# A minibinder on the helices of an EspA/EspE-like domain

The starting design is a 74-residue helical minibinder set against the ESX-1 secretion-associated protein EspA/EspE-like domain-containing protein of Mycobacteriaceae.

Starting design: MSERERRRRRREERIERVVEALLDELRRNPRRLQEVLEFLVVVGGVSEDDFDGVESLDEFADLLYRAFERLLRA

Target, possibly one domain of the full protein: MVTWSHARSTLGDGTPQDGAAFDRSDHLRQAQSRVESAAPGARWTGTTADSYAEANSKQGWTLRRMAELDQRLGTEIDRSAAAVAAGRRNLDEVKQWVHDAASAVPPGVDREQTLIPIVRKGIGDVADVVQQTNGDLSAIGARIRTIGNEYRGLGDEPDVSTAVQL

Folding the sequences together gives this model.
Amino acid sequence: MVTWSHARSTLGDGTPQDGAAFDRSDHLRQAQSRVESAAPGARWTGTTADSYAEANSKQGWTLRRMAELDQRLGTEIDRSAAAVAAGRRNLDEVKQWVHDAASAVPPGVDREQTLIPIVRKGIGDVADVVQQTNGDLSAIGARIRTIGNEYRGLGDEPDVSTAVQL
Amino acid sequence: MSERERRRRRREERIERVVEALLDELRRNPRRLQEVLEFLVVVGGVSEDDFDGVESLDEFADLLYRAFERLLRA
């Protein structure tokens, strides 16, 4: 059973976290650049230089992959914020519609018969928006879990830098 | 009694009928309780804290009444 606390938390005051996503991606790109800049030059010759260059290239690939995963994660975080914002706008529209419809009902006995259907429609419309928003967030969550699994896959591989550094 | 008082009583009676209709629907379809609560939060301006103190059907009916009173004033 979904509690009203869960429904409200789903559509709460989620402010986009765009600053953190930008910083993480930039840091990984800078780390990749530093690794690639340290690649052996003319002073590095022979088998040791070849082993270092190979290890450096694999580290660069890993860091590039992590940066790509960070960008995908940032995209899903942005989609989550957009889904919450759209859900909140849709709820505001339902609220406005209920207020307008209830206010437009003429006085009299028939007003009670008209108010009840308006309220029932409002209840249904709110439920539909919540269900749609939760569905969107669930799909985003599944994609974020896939990204998380891909991050863990990178962590399971041997550290190329450690293998070269003796 | 004044005309202002007669209008207020008619409004109160209309609100009471809406509340009773919702309570009847919840008796028939208890699964819809979550949807009604969501509606109260979104449209009726009810906070989570308002629900924490509700321990009886009468208290829930009072919560519904206050929410619809606010709705019809706005």

Binder helix 1 lays V18, A21 and L22 along the target's L115, I116, V119 and I123, flanked by salt bridges from R17 to target E112 and from E25 to target R120. Helix 2 places F39 among target V98, V119, G122 and I123, with V42 and V43 alongside. Helix 4 adds F68, L71 and L72. Nothing here is measured: the structures are computed, and each effect on binding is a model's judgement of the interface.

## The acidic residues of helices 2 and 3

Round 1 makes the mutation E38L in the binder and is predicted to weaken binding. The glutamate rests against target V130, whereas the leucine meets target A7. The new contact apparently does not repay the loss of the old one or of the charge. The parent sequence, meaning the best design so far, stays as it is.

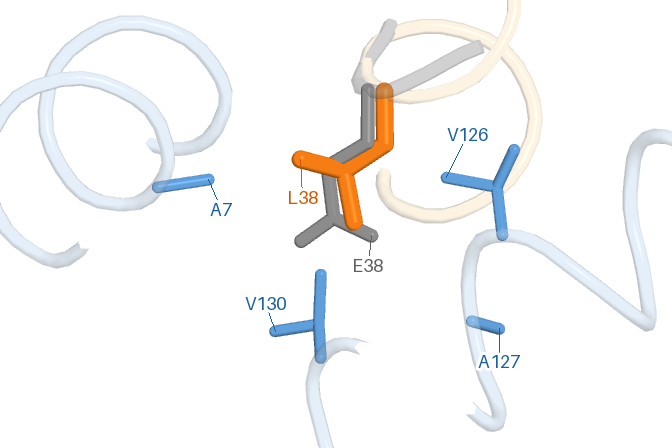
E38L beside target A7 and V130, with the old side chain gray, the new one orange and target residues blue. These views use one predicted model apiece and draw its polar contacts as dashes; the text counts only contacts that most of the models share.

Round 2 tries E38D, which is predicted to strengthen binding and enters the parent sequence. Aspartate keeps the charge on a shorter side chain and only grazes target W4, A7, V126 and V130. Such light contacts do not explain the gain, but the two rounds together suggest that a compact acidic group suits this site.

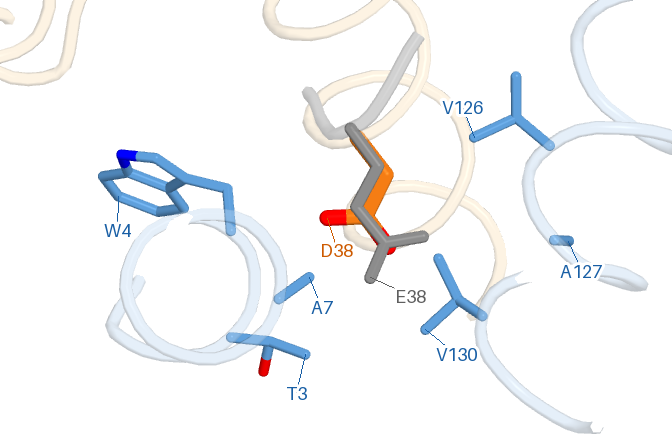
E38D with target W4, A7, V126 and V130.

In round 3, E48D leaves predicted binding about the same and is not kept. The glutamate lies against target S5 and hydrogen bonds to it, while the shorter aspartate finds no lasting partner. That bond seems to be worth little, as is common where water can take its place.

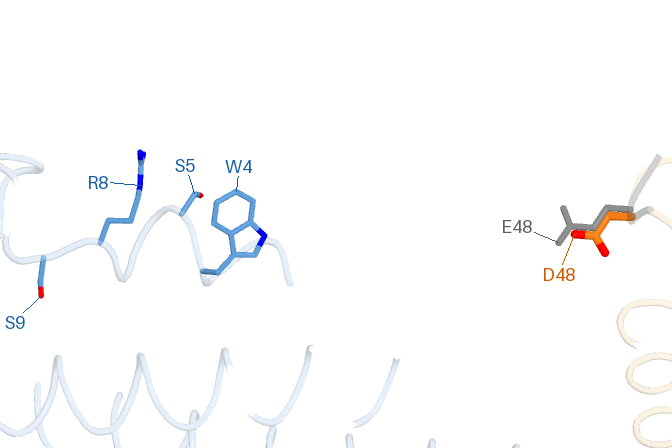
E48D near target W4, S5, R8 and S9.

## Facing the target from R111 to R120

Round 4 combines R14K, A21E and E25K, and is predicted to weaken binding greatly. In the parent sequence, R14 lies against target R111 despite their like charges, A21 touches target I116, and E25 pairs with target R120. The variant cannot be placed reliably. Lysine could repel R120, and glutamate could sit poorly against I116, but the effects cannot be separated.

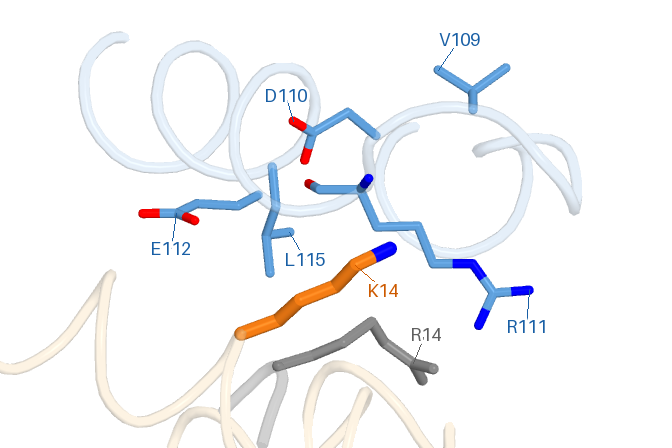
R14K with target R111, E112 and L115.

F68L, in round 5, makes little difference to predicted binding and is set aside. The phenylalanine leans on target V119, which the leucine only brushes, and binder L22 loses its contact with target I123. The aromatic ring appears dispensable here.

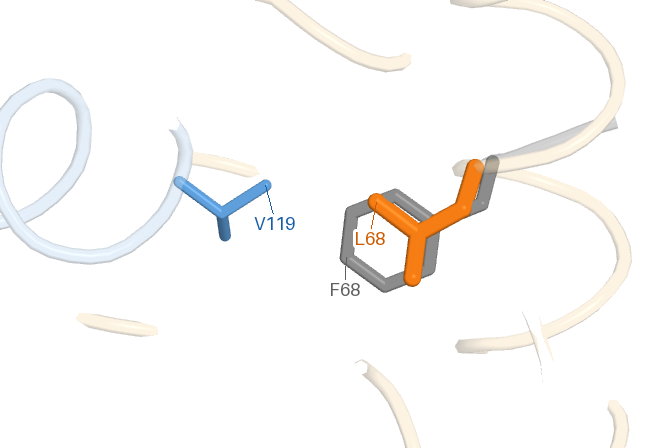
F68L opposite target V119.

With A21G, round 6 is predicted to weaken binding sharply. Removing the methyl group removes the contact with target I116. Binder L22 also leaves target I123, although L71 gains target A102. Alanine probably serves twice, as a small nonpolar contact and as a much better helix former than glycine.

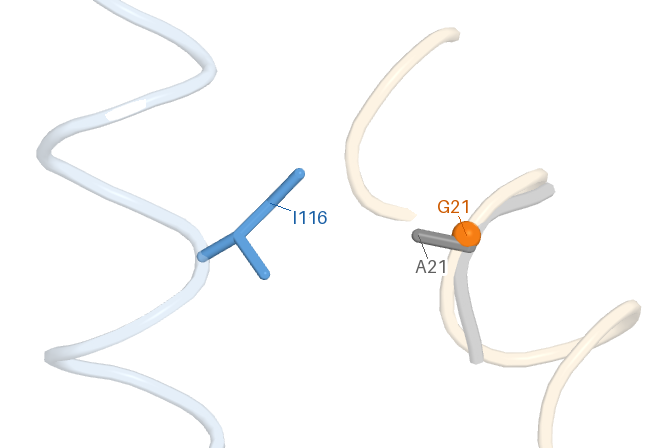
A21G opposite target I116.

## The surface around target V98

Round 7 pairs F39H with E48R and is predicted to weaken binding by a wide margin. F39 normally sits among target V98, V119, G122 and I123, and E48 bonds to target S5, but the variant has no dependable placement. A polar imidazole is plausibly a poor match for that nonpolar patch, though the charge reversal may contribute.

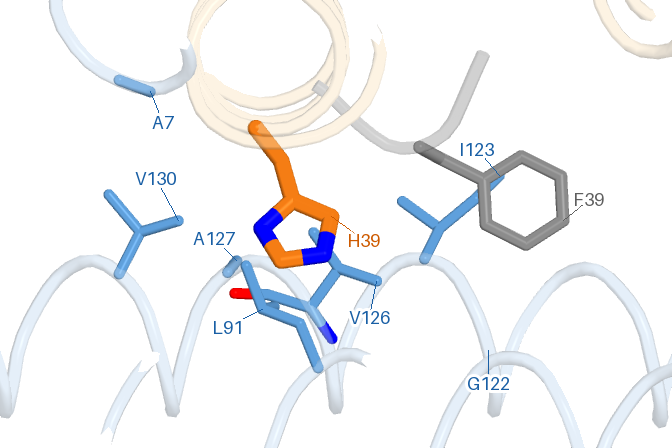
F39H, laid onto the parent's pose, with target G122, I123 and V126.

E35S, F39I and V42I come together in round 8, and they too are predicted to weaken binding greatly. Besides the F39 contacts, the parent sequence has E35 against target A127 and V42 against target L91 and V126. The new arrangement is uncertain. Since both isoleucines are nonpolar, shape may matter as well as hydrophobicity, although E35S could share the blame.

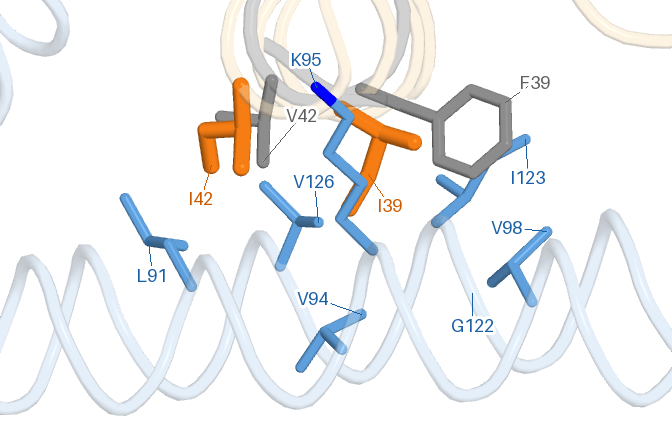
F39I and V42I, laid onto the parent's pose, with target L91, V98, I123 and V126.

Round 9 makes the single mutation L71Q, predicted to weaken binding severely. Leucine covers target V98 and H99, and with glutamine the binder's position becomes unreliable. One likely cost is bringing an amide, which needs hydrogen-bond partners, up against a valine.

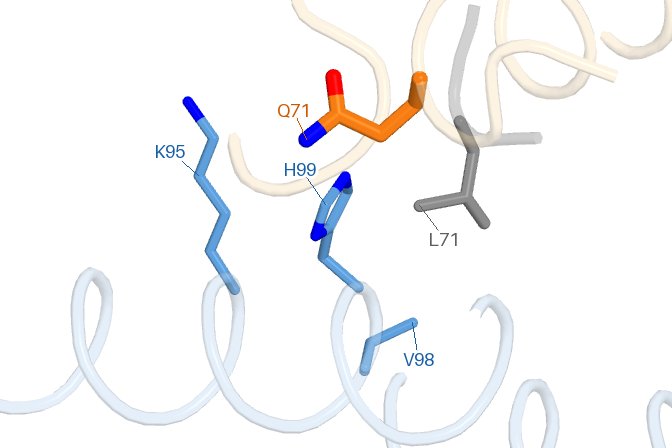
L71Q with target K95, V98 and H99.

Round 10 introduces F39T, V41N and V43E, and the prediction is much weaker binding. F39 occupies its nonpolar patch, V41 touches target W4, and V43 meets target K95 and V98. All three become polar or charged, and no trustworthy arrangement emerges. Lost hydrophobic contact is a reasonable inference for the set as a whole.

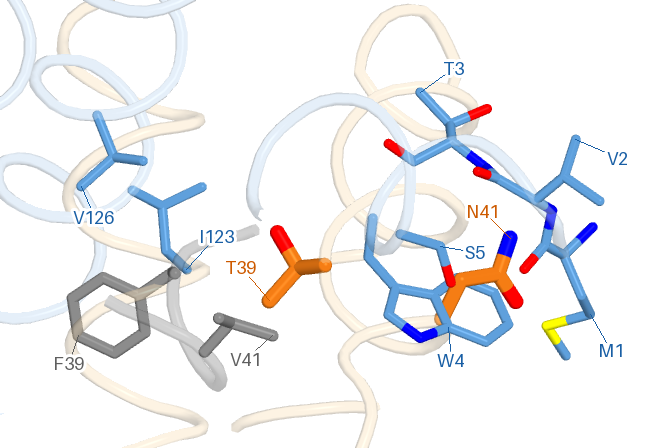
F39T and V41N, laid onto the parent's pose, with target W4, I123 and V126.

F39Y alone, in round 11, is predicted to weaken binding greatly. Tyrosine adds only a hydroxyl to the ring that lies among target V98, V119, G122 and I123, yet the binder can no longer be placed with confidence. Glycine leaves a hollow on a helix surface, and the one at G122 may accept a phenyl ring while offering neither room nor a partner for a hydroxyl.

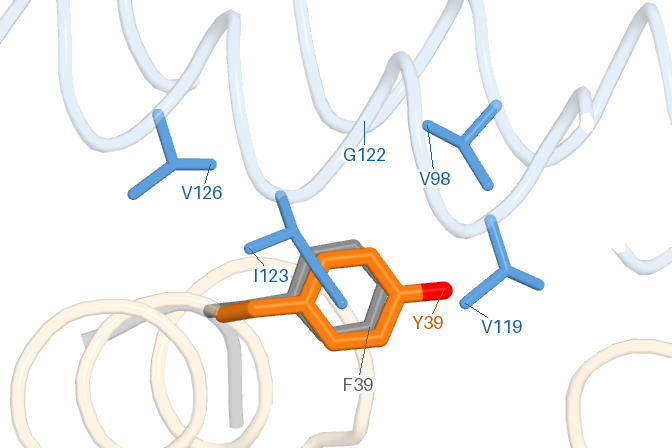
F39Y among target V98, V119, G122 and I123.

## The charged rim

Round 12 adds E25D and R70N to a parent sequence that so far carries only E38D. The pair is predicted to strengthen binding, and both are kept. D25 preserves the salt bridge to target R120, while position 70 has no persistent target contact before or after. A shorter acid may lose less freedom on pairing, and removing an arginine changes the binder's net charge, but the contacts do not show which matters.

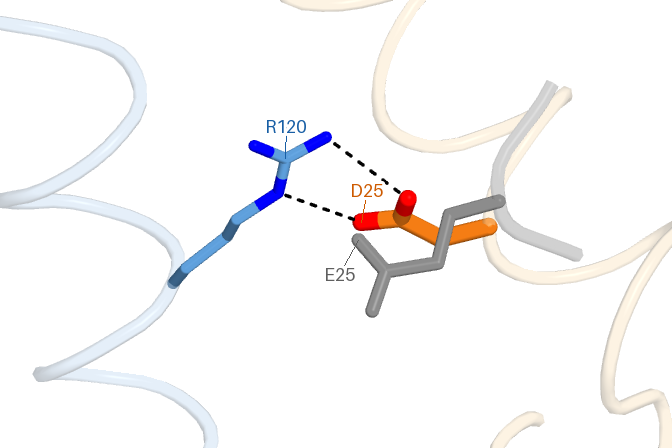
E25D opposite target R120.

Predicted binding hardly moves with D49E in round 13, so the aspartate stays. It only skims target R8, and the longer glutamate holds no contact at all, which suggests a peripheral position.

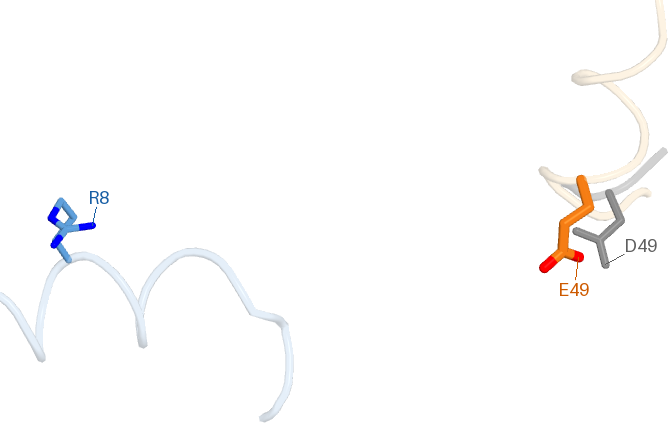
D49E near target R8.

R17I, in round 14, is likewise predicted to be about neutral and is not adopted. Arginine both lies against target E112 and forms a salt bridge with it, whereas isoleucine keeps only the packing. The ion pair may barely repay the cost of shedding water.

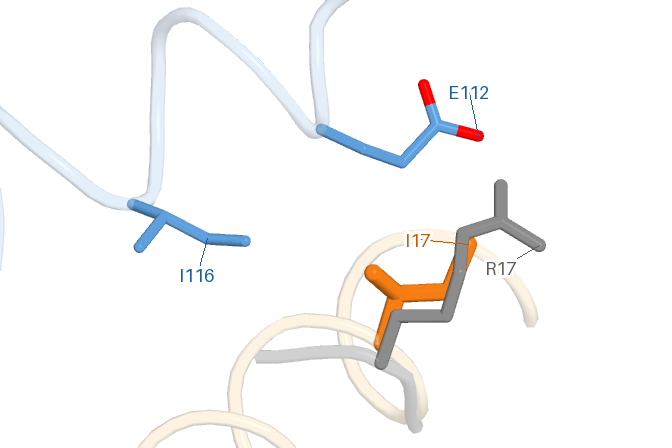
R17I with target E112 and I116.

## The helices converging on target V119

Round 15 brings R32L, F68L and L71A, which together are predicted to strengthen binding and join the parent sequence. Position 32 gives up a faint contact with target I123, L68 rests on target V119, and A71 leaves target V98 and just reaches H99. The binder shifts, so that L72 gains target A102 and V119 while V18 loses target L115.

Smaller side chains may let helix 4 settle differently, but no single mutation earns the credit, and F68L alone is neutral in round 5. Since alanine is accepted at 71 in this company, glutamine's trouble there may lie more in its polarity than in the missing leucine.

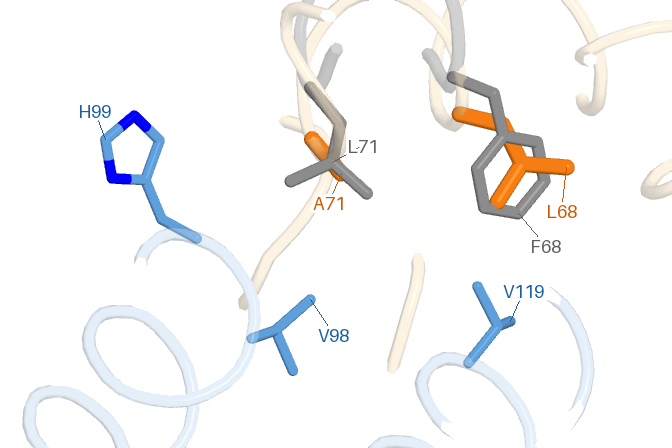
L71A and F68L with target V98, H99 and V119.

In round 16, F39Y with L68V is predicted to weaken binding drastically. F39 and L68 both touch target V119 in the parent sequence, and the variant's placement is unresolved. The result agrees with that for F39Y alone, though the shorter valine may add to the loss.

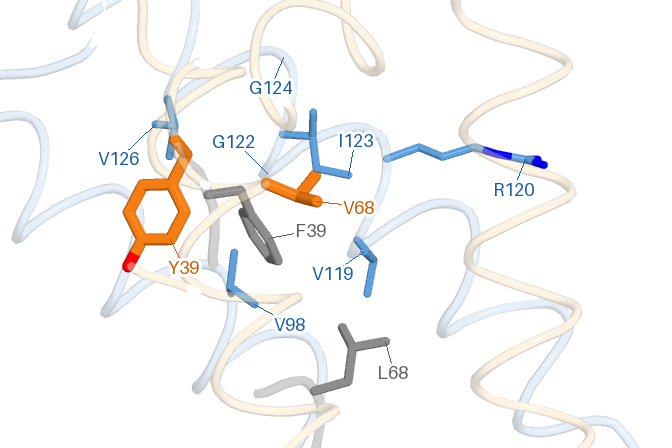
F39Y and L68V, laid onto the parent's pose, with target V98, V119, G122 and I123.

Round 17 tests V19T, L22I and D62A, which leave predicted binding essentially level and are not carried forward. I22 meets target V119 and I123 as leucine does, and positions 19 and 62 make no sustained target contact in either form. Binder V18 trades target V119 for E112, and F39 loses target V98, so the interface seems to absorb some repacking.

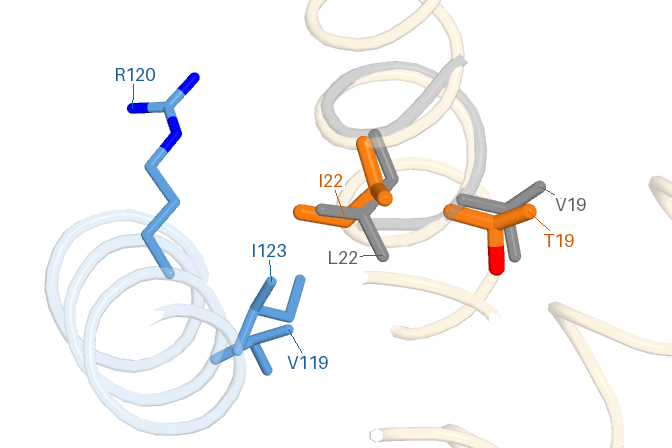
L22I and V19T, with the old binder laid onto the new pose, near target V119, R120 and I123.

## The interface as a whole

The best design is the one from round 15, carrying E25D, R32L, E38D, F68L, R70N and L71A. It is predicted to bind far more strongly than the starting design, and its interface is modelled with confidence.

Final design: MSERERRRRRREERIERVVEALLDDLRRNPRLLQEVLDFLVVVGGVSEDDFDGVESLDEFADLLYRALENALRA

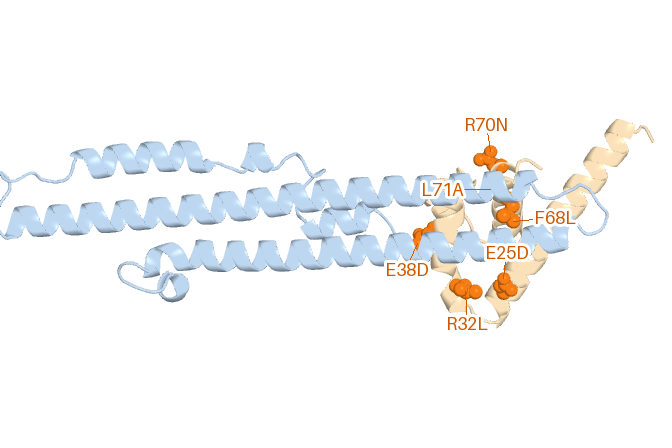
The final complex, with the target pale blue, the binder pale orange and side chains that differ from the start as orange spheres.

The predictions favor a closely fitted nonpolar face over target V98, I116, V119, G122 and I123. On the binder, that means phenylalanine at 39 and alanine at 21, supported by aliphatic side chains at 18, 22, 42 and 43. Helix 4 does well with leucines at 68 and 72 combined with alanine at 71. At the rim, the favored designs have aspartate at 38 and an acid at 25 facing target R120, while the salt bridge from 17 and the hydrogen bond from 48 appear optional.

The clearest things to avoid are tyrosine at 39, glycine at 21 and glutamine at 71, each predicted to be very costly alone, and less severely leucine at 38. Combinations that replace F39 or put charge on the nonpolar face also fare badly in the predictions.